Researcher: The target is a DUF4097 family beta strand repeat-containing protein from Streptomyces, possibly a single domain: MPTIRLIEAFVTLPAGSSLAVVTTSADTTVYGDLARLSVHSVSGDVTAQTVRVLETDTTSGDIAAETVTGELAARSVSGDVQVFSYQGDTANATTVSGDISLSATAQATGFITANSVSGDVHVTGAGHLTPRVHSVSGYALAH

The starting nanobody, numbered sequentially, is: EVQLVESGGGLVQAGGSLRLSCVASGIDIGLYNMAWYRQPPGNERDWVATIWKGKLYYADSVKGRFTVSRDNAKNTLYLQMNSLEPEDTATYYCWDQDNDIWGQGTLVTVSS

Predicted complex (target, then binder):
């Protein structure tokens, strides 16, 4: 097998821009505020600060965002999904074996749906909502 | 029974430093995903920092000033807070995310 060297790209965008990224193994790290971030990757991790709409699809890459202010749509097979401050109006997170952690604030509205087959699912701060959380064989908790 | 007990809070002047401790009992802290949150007076709880499966994440407002770490031999999670600002005034909580256990909190007051 030939050796592949890592290539890094650095991009500067105006605040509130939208960004779409497609990778195989490269990590995506976003600083600052985006209106929309869409990432499709196999094993690349996604780290973001503040995004209004976050849409991600990975196989094993992990997804972490500090703040989502509008919509979350995250899917992975074995990657974990973390949102440390969810303030949006629609959240859908689905994994097969990855873990899901969403910490909602009082500003969160609408619907939160989080499902896994064997991963653990944890939604907190959503006592003012009725989140739908489920794991077939993992731990699932909402409160 | 699993318990988390925070300590190390107090009054400090702006620019100062504090180290918070969160001592765990009933679990081995090295096996679990751990976090620090804070609640400013009259406001919602804010995320501060997380250790998740060995990776470190920091809120943008504390990055470069705060460091989360743990000492597995002492079963203790730490938050080193440097260059403190008045807006860092809050009750700080440690959280075992996997077991959904919160500590009672320790108050940090940063005066100007």

Modeller: All structures and binding effects here are predicted by computation, not measured.

Researcher: What does Asp100 to Thr do in the nanobody's CDR3?

Modeller: It is predicted to be neutral. Like Asp, Thr rests against the target's His122, Leu141 and His143 and hydrogen-bonds to His143, so the negative charge seems dispensable.

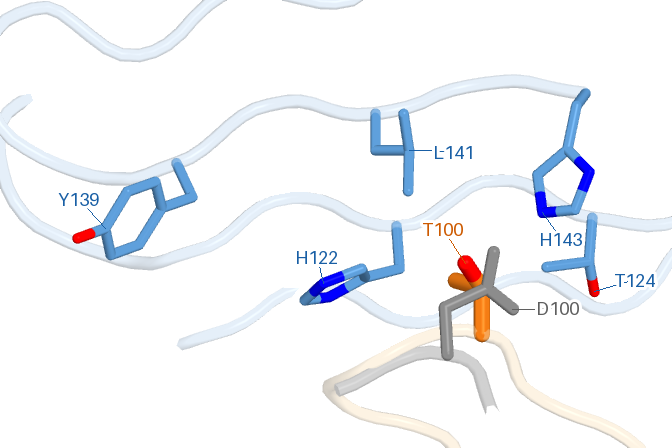
Asp100 to Thr near His122, Leu141 and His143, with the old side chain gray, the new one orange and target residues blue. Each close-up shows one of several predicted models, with close polar atoms joined by dashes; some don't hold up in repeat predictions, and the text doesn't count them.

Researcher: And Trp52 to Arg, in CDR2?

Modeller: Predicted binding is weaker. Trp lies across the target's Asp80, Gln82, Asp99 and Ser101, hydrogen-bonding to Asp80. Arg forms salt bridges with both aspartates and a hydrogen bond to Gln82, but these apparently cannot replace a broad, flat ring.

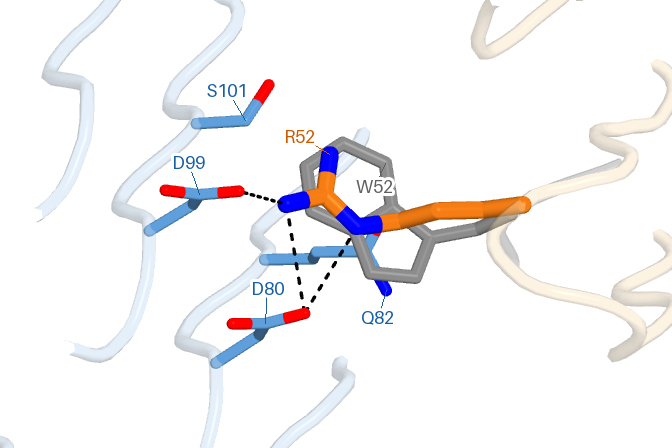
Trp52 to Arg beside target Asp80, Gln82, Asp99 and Ser101.

Researcher: What about Trp52 to Tyr?

Modeller: That is expected to reduce affinity. Tyr keeps the Asp80 hydrogen bond and the contact with Gln82, but no longer reaches the target's Asp99 or Ser101. Ring size probably matters.

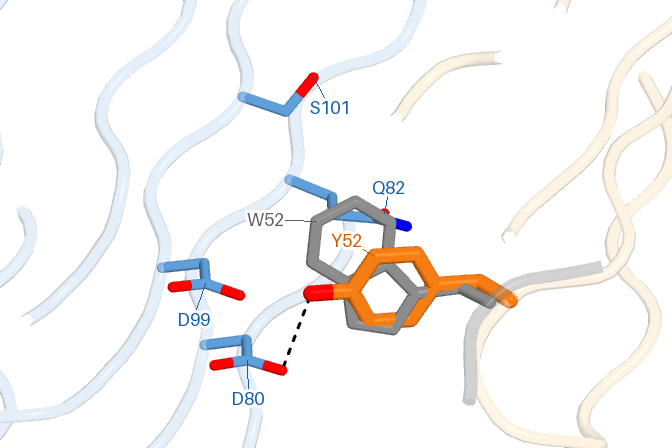
Trp52 to Tyr with target Asp80, Gln82, Asp99 and Ser101.

Researcher: How about Lys55 to Arg in CDR2, with Gln97 to Asn in CDR3?

Modeller: The pair is predicted to be harmless. Arg keeps the salt bridge to target Asp45 and trades Asp62 for Asp27. The shorter Asn loses Gln's hydrogen bonds to target Ser101 and His122. The nanobody shifts, bringing its Trp52 against the target's Asp62 and Ala64, so gains may offset losses.

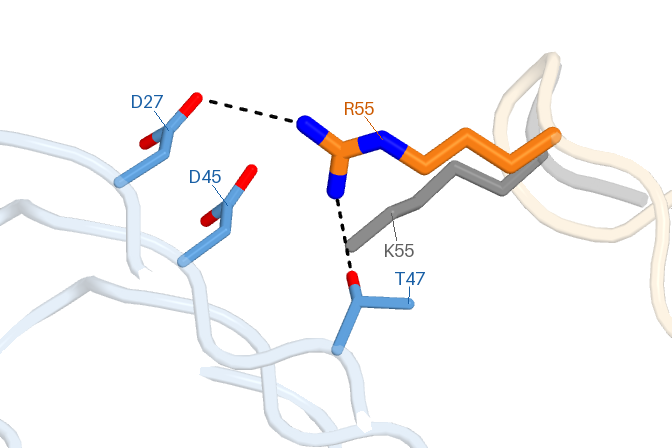
Lys55 to Arg near target Asp27, Asp45 and Thr47, with the old binder overlaid on the new pose.

Researcher: What happens with Asp98 to Asn in CDR3?

Modeller: Predicted binding is essentially unchanged. Asp has no lasting contact, while Asn makes a backbone hydrogen bond to target His122 that appears to add little.

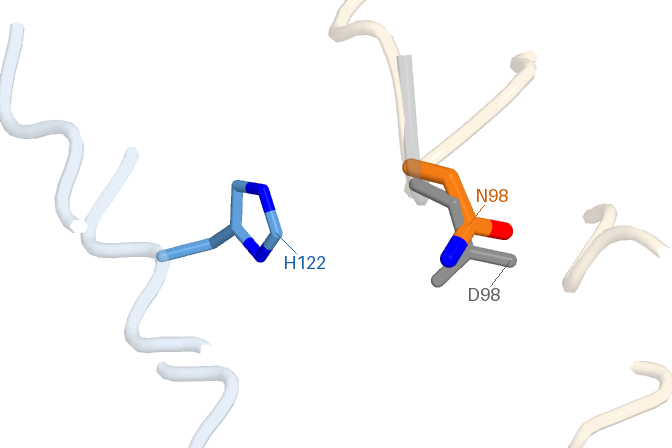
Asp98 to Asn beside target His122.

Researcher: And Thr50 to Ile with Tyr58 to Phe, both in CDR2?

Modeller: This mutant is predicted to be strongly deleterious. In the starting design, Thr50 sits against target Phe84 and Tyr58 has no stable contact. Both mutations remove a hydroxyl, but the mutant cannot be placed reliably on the target, so contacts cannot explain the loss or assign blame.

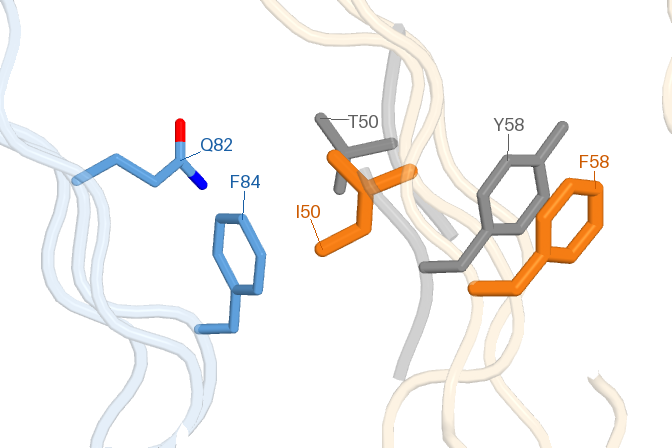
Thr50 to Ile and Tyr58 to Phe, with target Gln82 and Phe84.

Researcher: What does Trp52 to Asn give?

Modeller: Predicted binding is far weaker, and no trustworthy binding arrangement emerges. A small amide presumably cannot cover the target surface from Asp80 to Ser101 as Trp does, which fits the Arg and Tyr results.

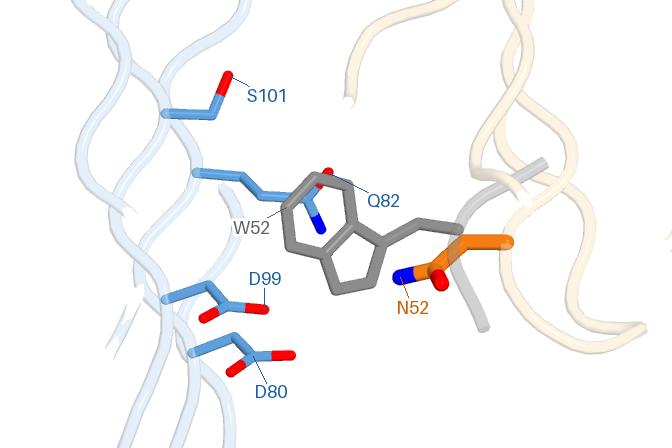
Trp52 to Asn, overlaid on the earlier pose, near target Asp80, Gln82, Asp99 and Ser101.

Researcher: How does Thr50 to His fare with Gln97 to Ser?

Modeller: Together they are predicted to be neutral. His retains the contact with target Phe84, while Ser gives up Gln's hydrogen bonds. The nanobody moves, and its framework Glu44 leaves target Ala106. Position 50 can apparently accommodate a polar ring, at least in this pairing.

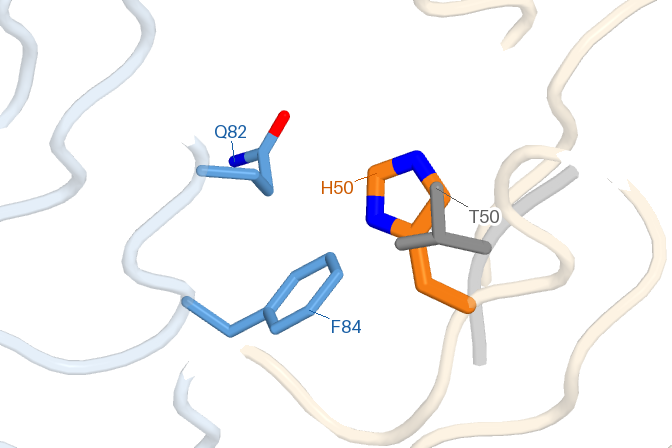
Thr50 to His next to target Gln82 and Phe84.

Researcher: And Asp100 to Glu?

Modeller: It is predicted to be harmful. Glu still hydrogen-bonds to target His143, but exchanges His122 and Leu141 for Thr124. The nanobody's Trp52 also loses its Asp80 hydrogen bond and Ser101 contact. Since Thr is tolerated, extra length is the likelier problem.

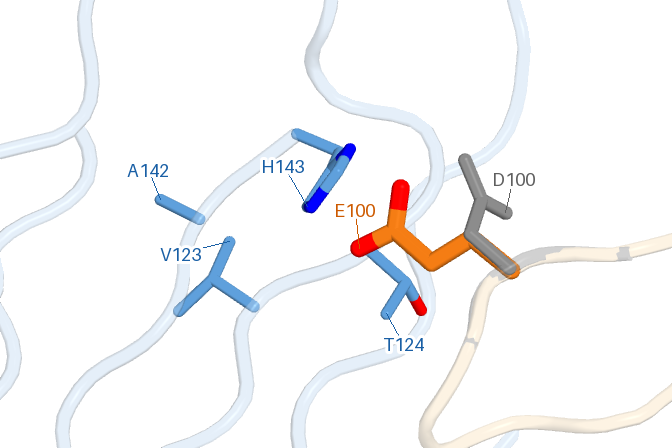
Asp100 to Glu near target Thr124 and His143, with the old binder overlaid on the new pose.

Researcher: What about Gln97 to Ser alone?

Modeller: It is expected to leave affinity about the same. The hydrogen bonds to target Ser101 and His122 disappear. In the shifted pose, the nanobody's Trp52 gains Asp62 and Ala64 and hydrogen-bonds to Gln82 instead of Asp80, perhaps compensating. This mutation is thus enough to produce the shift seen alongside His50. The starting design remains the current lead.

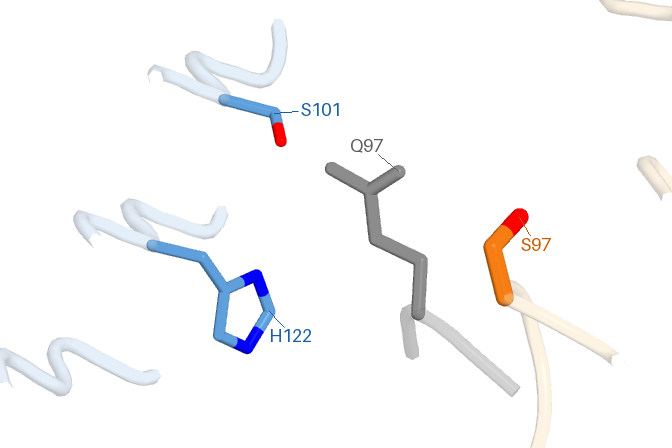
Gln97 to Ser with target Ser101 and His122.

Researcher: What of Tyr57 to Trp with Tyr58 to Ser, in CDR2?

Modeller: The pair is expected to enhance affinity, and becomes the current lead. Tyr57 touches target Ala64 and Phe84, and the larger Trp also reaches Thr47 and Glu66. Ser58 adds a backbone hydrogen bond to Glu66, while the nanobody's Trp52 now meets Ala64 and Phe84 and hydrogen-bonds to Gln82 rather than Asp80. CDR2 may sit more snugly on the target's strands, though neither mutation can be credited alone.

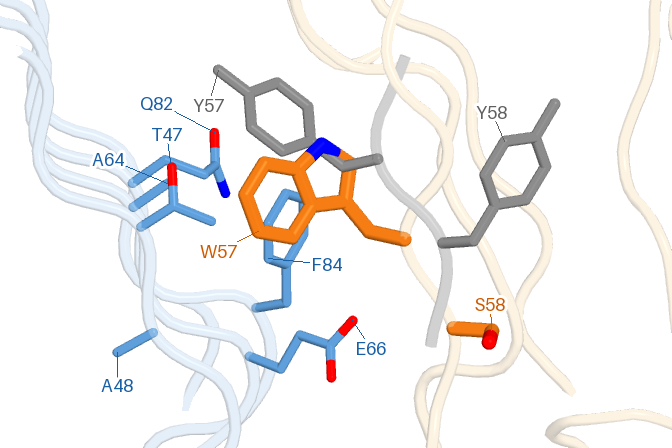
Tyr57 to Trp and Tyr58 to Ser near target Thr47, Ala64, Glu66 and Phe84.

Researcher: From there, what about Ser58 to Ala with Trp95 to Leu in CDR3?

Modeller: They are expected to reduce affinity sharply. Ala only grazes target Glu66, without the backbone hydrogen bond, and Leu loses Trp's contact with target Thr124. Either the lost hydroxyl or the lost ring could be responsible, or both.

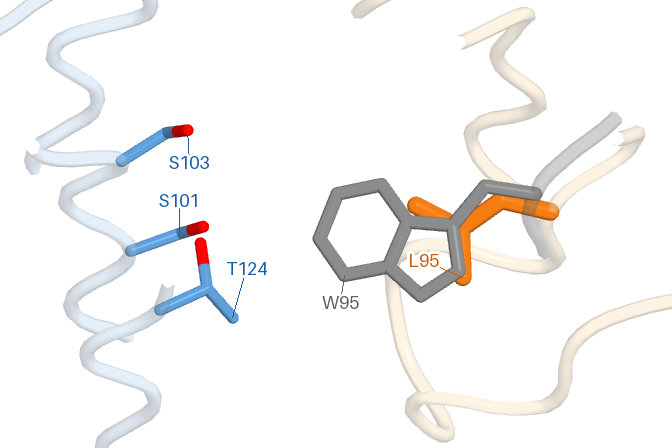
Trp95 to Leu near target Ser101, Ser103 and Thr124.

Researcher: And Thr50 to Ser?

Modeller: This is predicted to be beneficial, and joins Trp57 and Ser58 in the current lead. Both residues touch target Phe84, and the nanobody's Lys53 loses its contact with target Asp62, so the contacts don't explain the gain. Removing the branching methyl may ease the fit, although the result with His argues against a simple size limit.

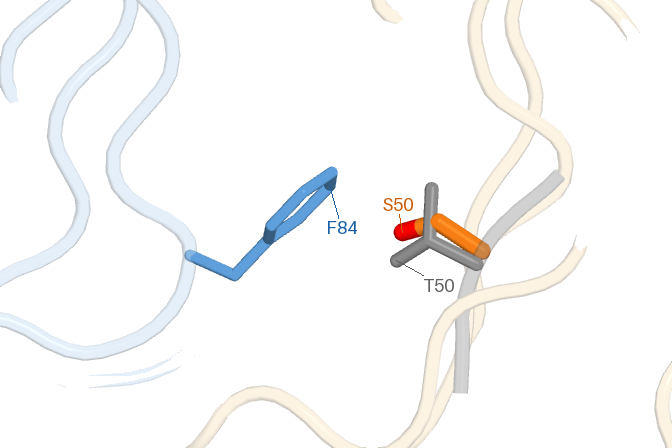
Thr50 to Ser beside target Phe84.

Researcher: What does Ser50 to Gly do?

Modeller: Predicted binding is weaker, so Ser stays. Gly has no side chain to meet target Phe84, which probably leaves a gap, and it may also loosen the backbone.

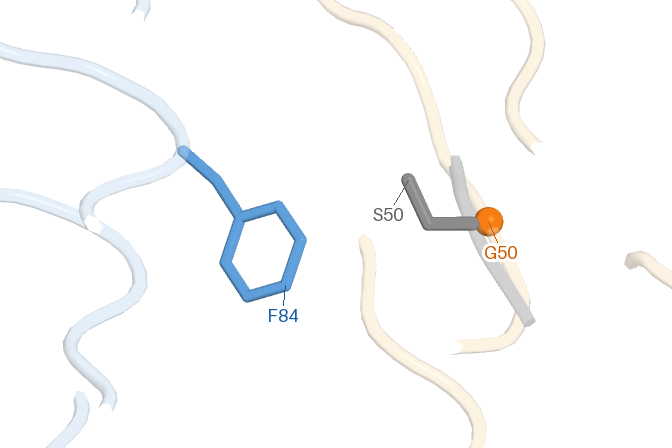
Ser50 to Gly beside target Phe84.

Researcher: How about Asp100 to Ala?

Modeller: It is predicted to be harmless, but is not carried forward. In the current lead, Asp only brushes the target's His122, Tyr139, Leu141 and His143. Ala makes no lasting contact, but there seems little to lose.

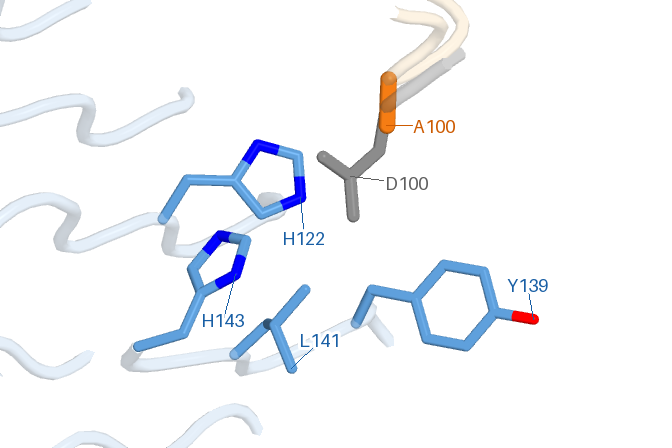
Asp100 to Ala near target His122, Tyr139, Leu141 and His143.

Researcher: And Trp57 to Phe?

Modeller: That is predicted to be helpful, and gives a new current lead. Phe covers the same target residues, Thr47, Ala64, Glu66 and Phe84. Meanwhile, the nanobody's Trp52 and Lys53 gain contact with Asp62, and its Lys55 regains the Asp45 salt bridge. The more compact ring may let the rest of CDR2 settle closer.

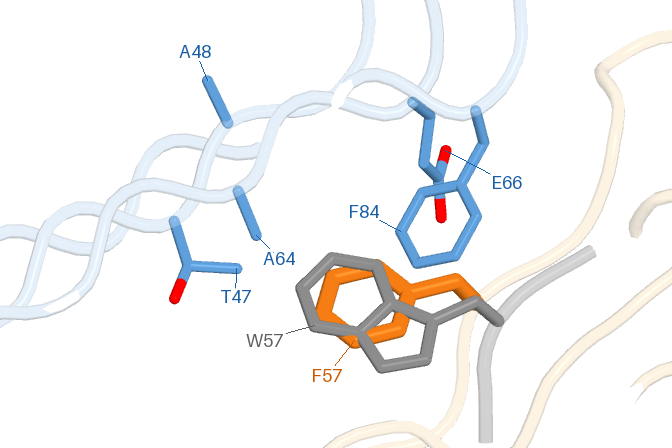
Trp57 to Phe with target Thr47, Ala64, Glu66 and Phe84.

Researcher: Which design is best overall?

Modeller: The one carrying Thr50 to Ser, Tyr57 to Phe and Tyr58 to Ser. Its predicted binding is far stronger than at the start, and its interface is modelled with confidence: EVQLVESGGGLVQAGGSLRLSCVASGIDIGLYNMAWYRQPPGNERDWVASIWKGKLFSADSVKGRFTVSRDNAKNTLYLQMNSLEPEDTATYYCWDQDNDIWGQGTLVTVSS

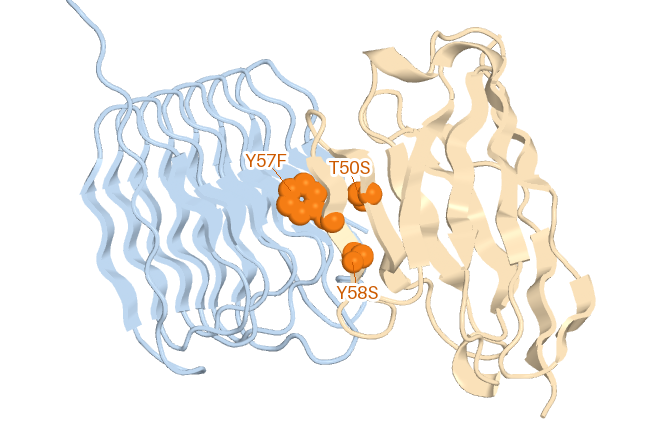
The final complex, with the target pale blue, the binder pale orange and the side chains that differ from the start as orange spheres.

Researcher: So what does this target want from a binder?

Modeller: The predictions favor aromatic rings laid across its strands around Ala64, Gln82 and Phe84, mostly from CDR2. That means Trp at nanobody position 52, Phe at 57 and Ser at 50, with framework Trp47 also against Phe84. Ser58, never introduced alone, accompanies a backbone hydrogen bond to target Glu66.

Positive side chains meet the acidic rim in the final model: the nanobody's Lys53, Lys55 and Lys63 pair with the target's Asp80, Asp45 and Glu66, respectively. In CDR3, Trp95 rests against target His122, while positions 97, 98 and 100 tolerate some small replacements.

The predictions disfavor Arg, Tyr or Asn at 52, Gly at 50 and, in the starting design, Glu at 100. They also argue strongly against combining Ile50 with Phe58, or Ala58 with Leu95.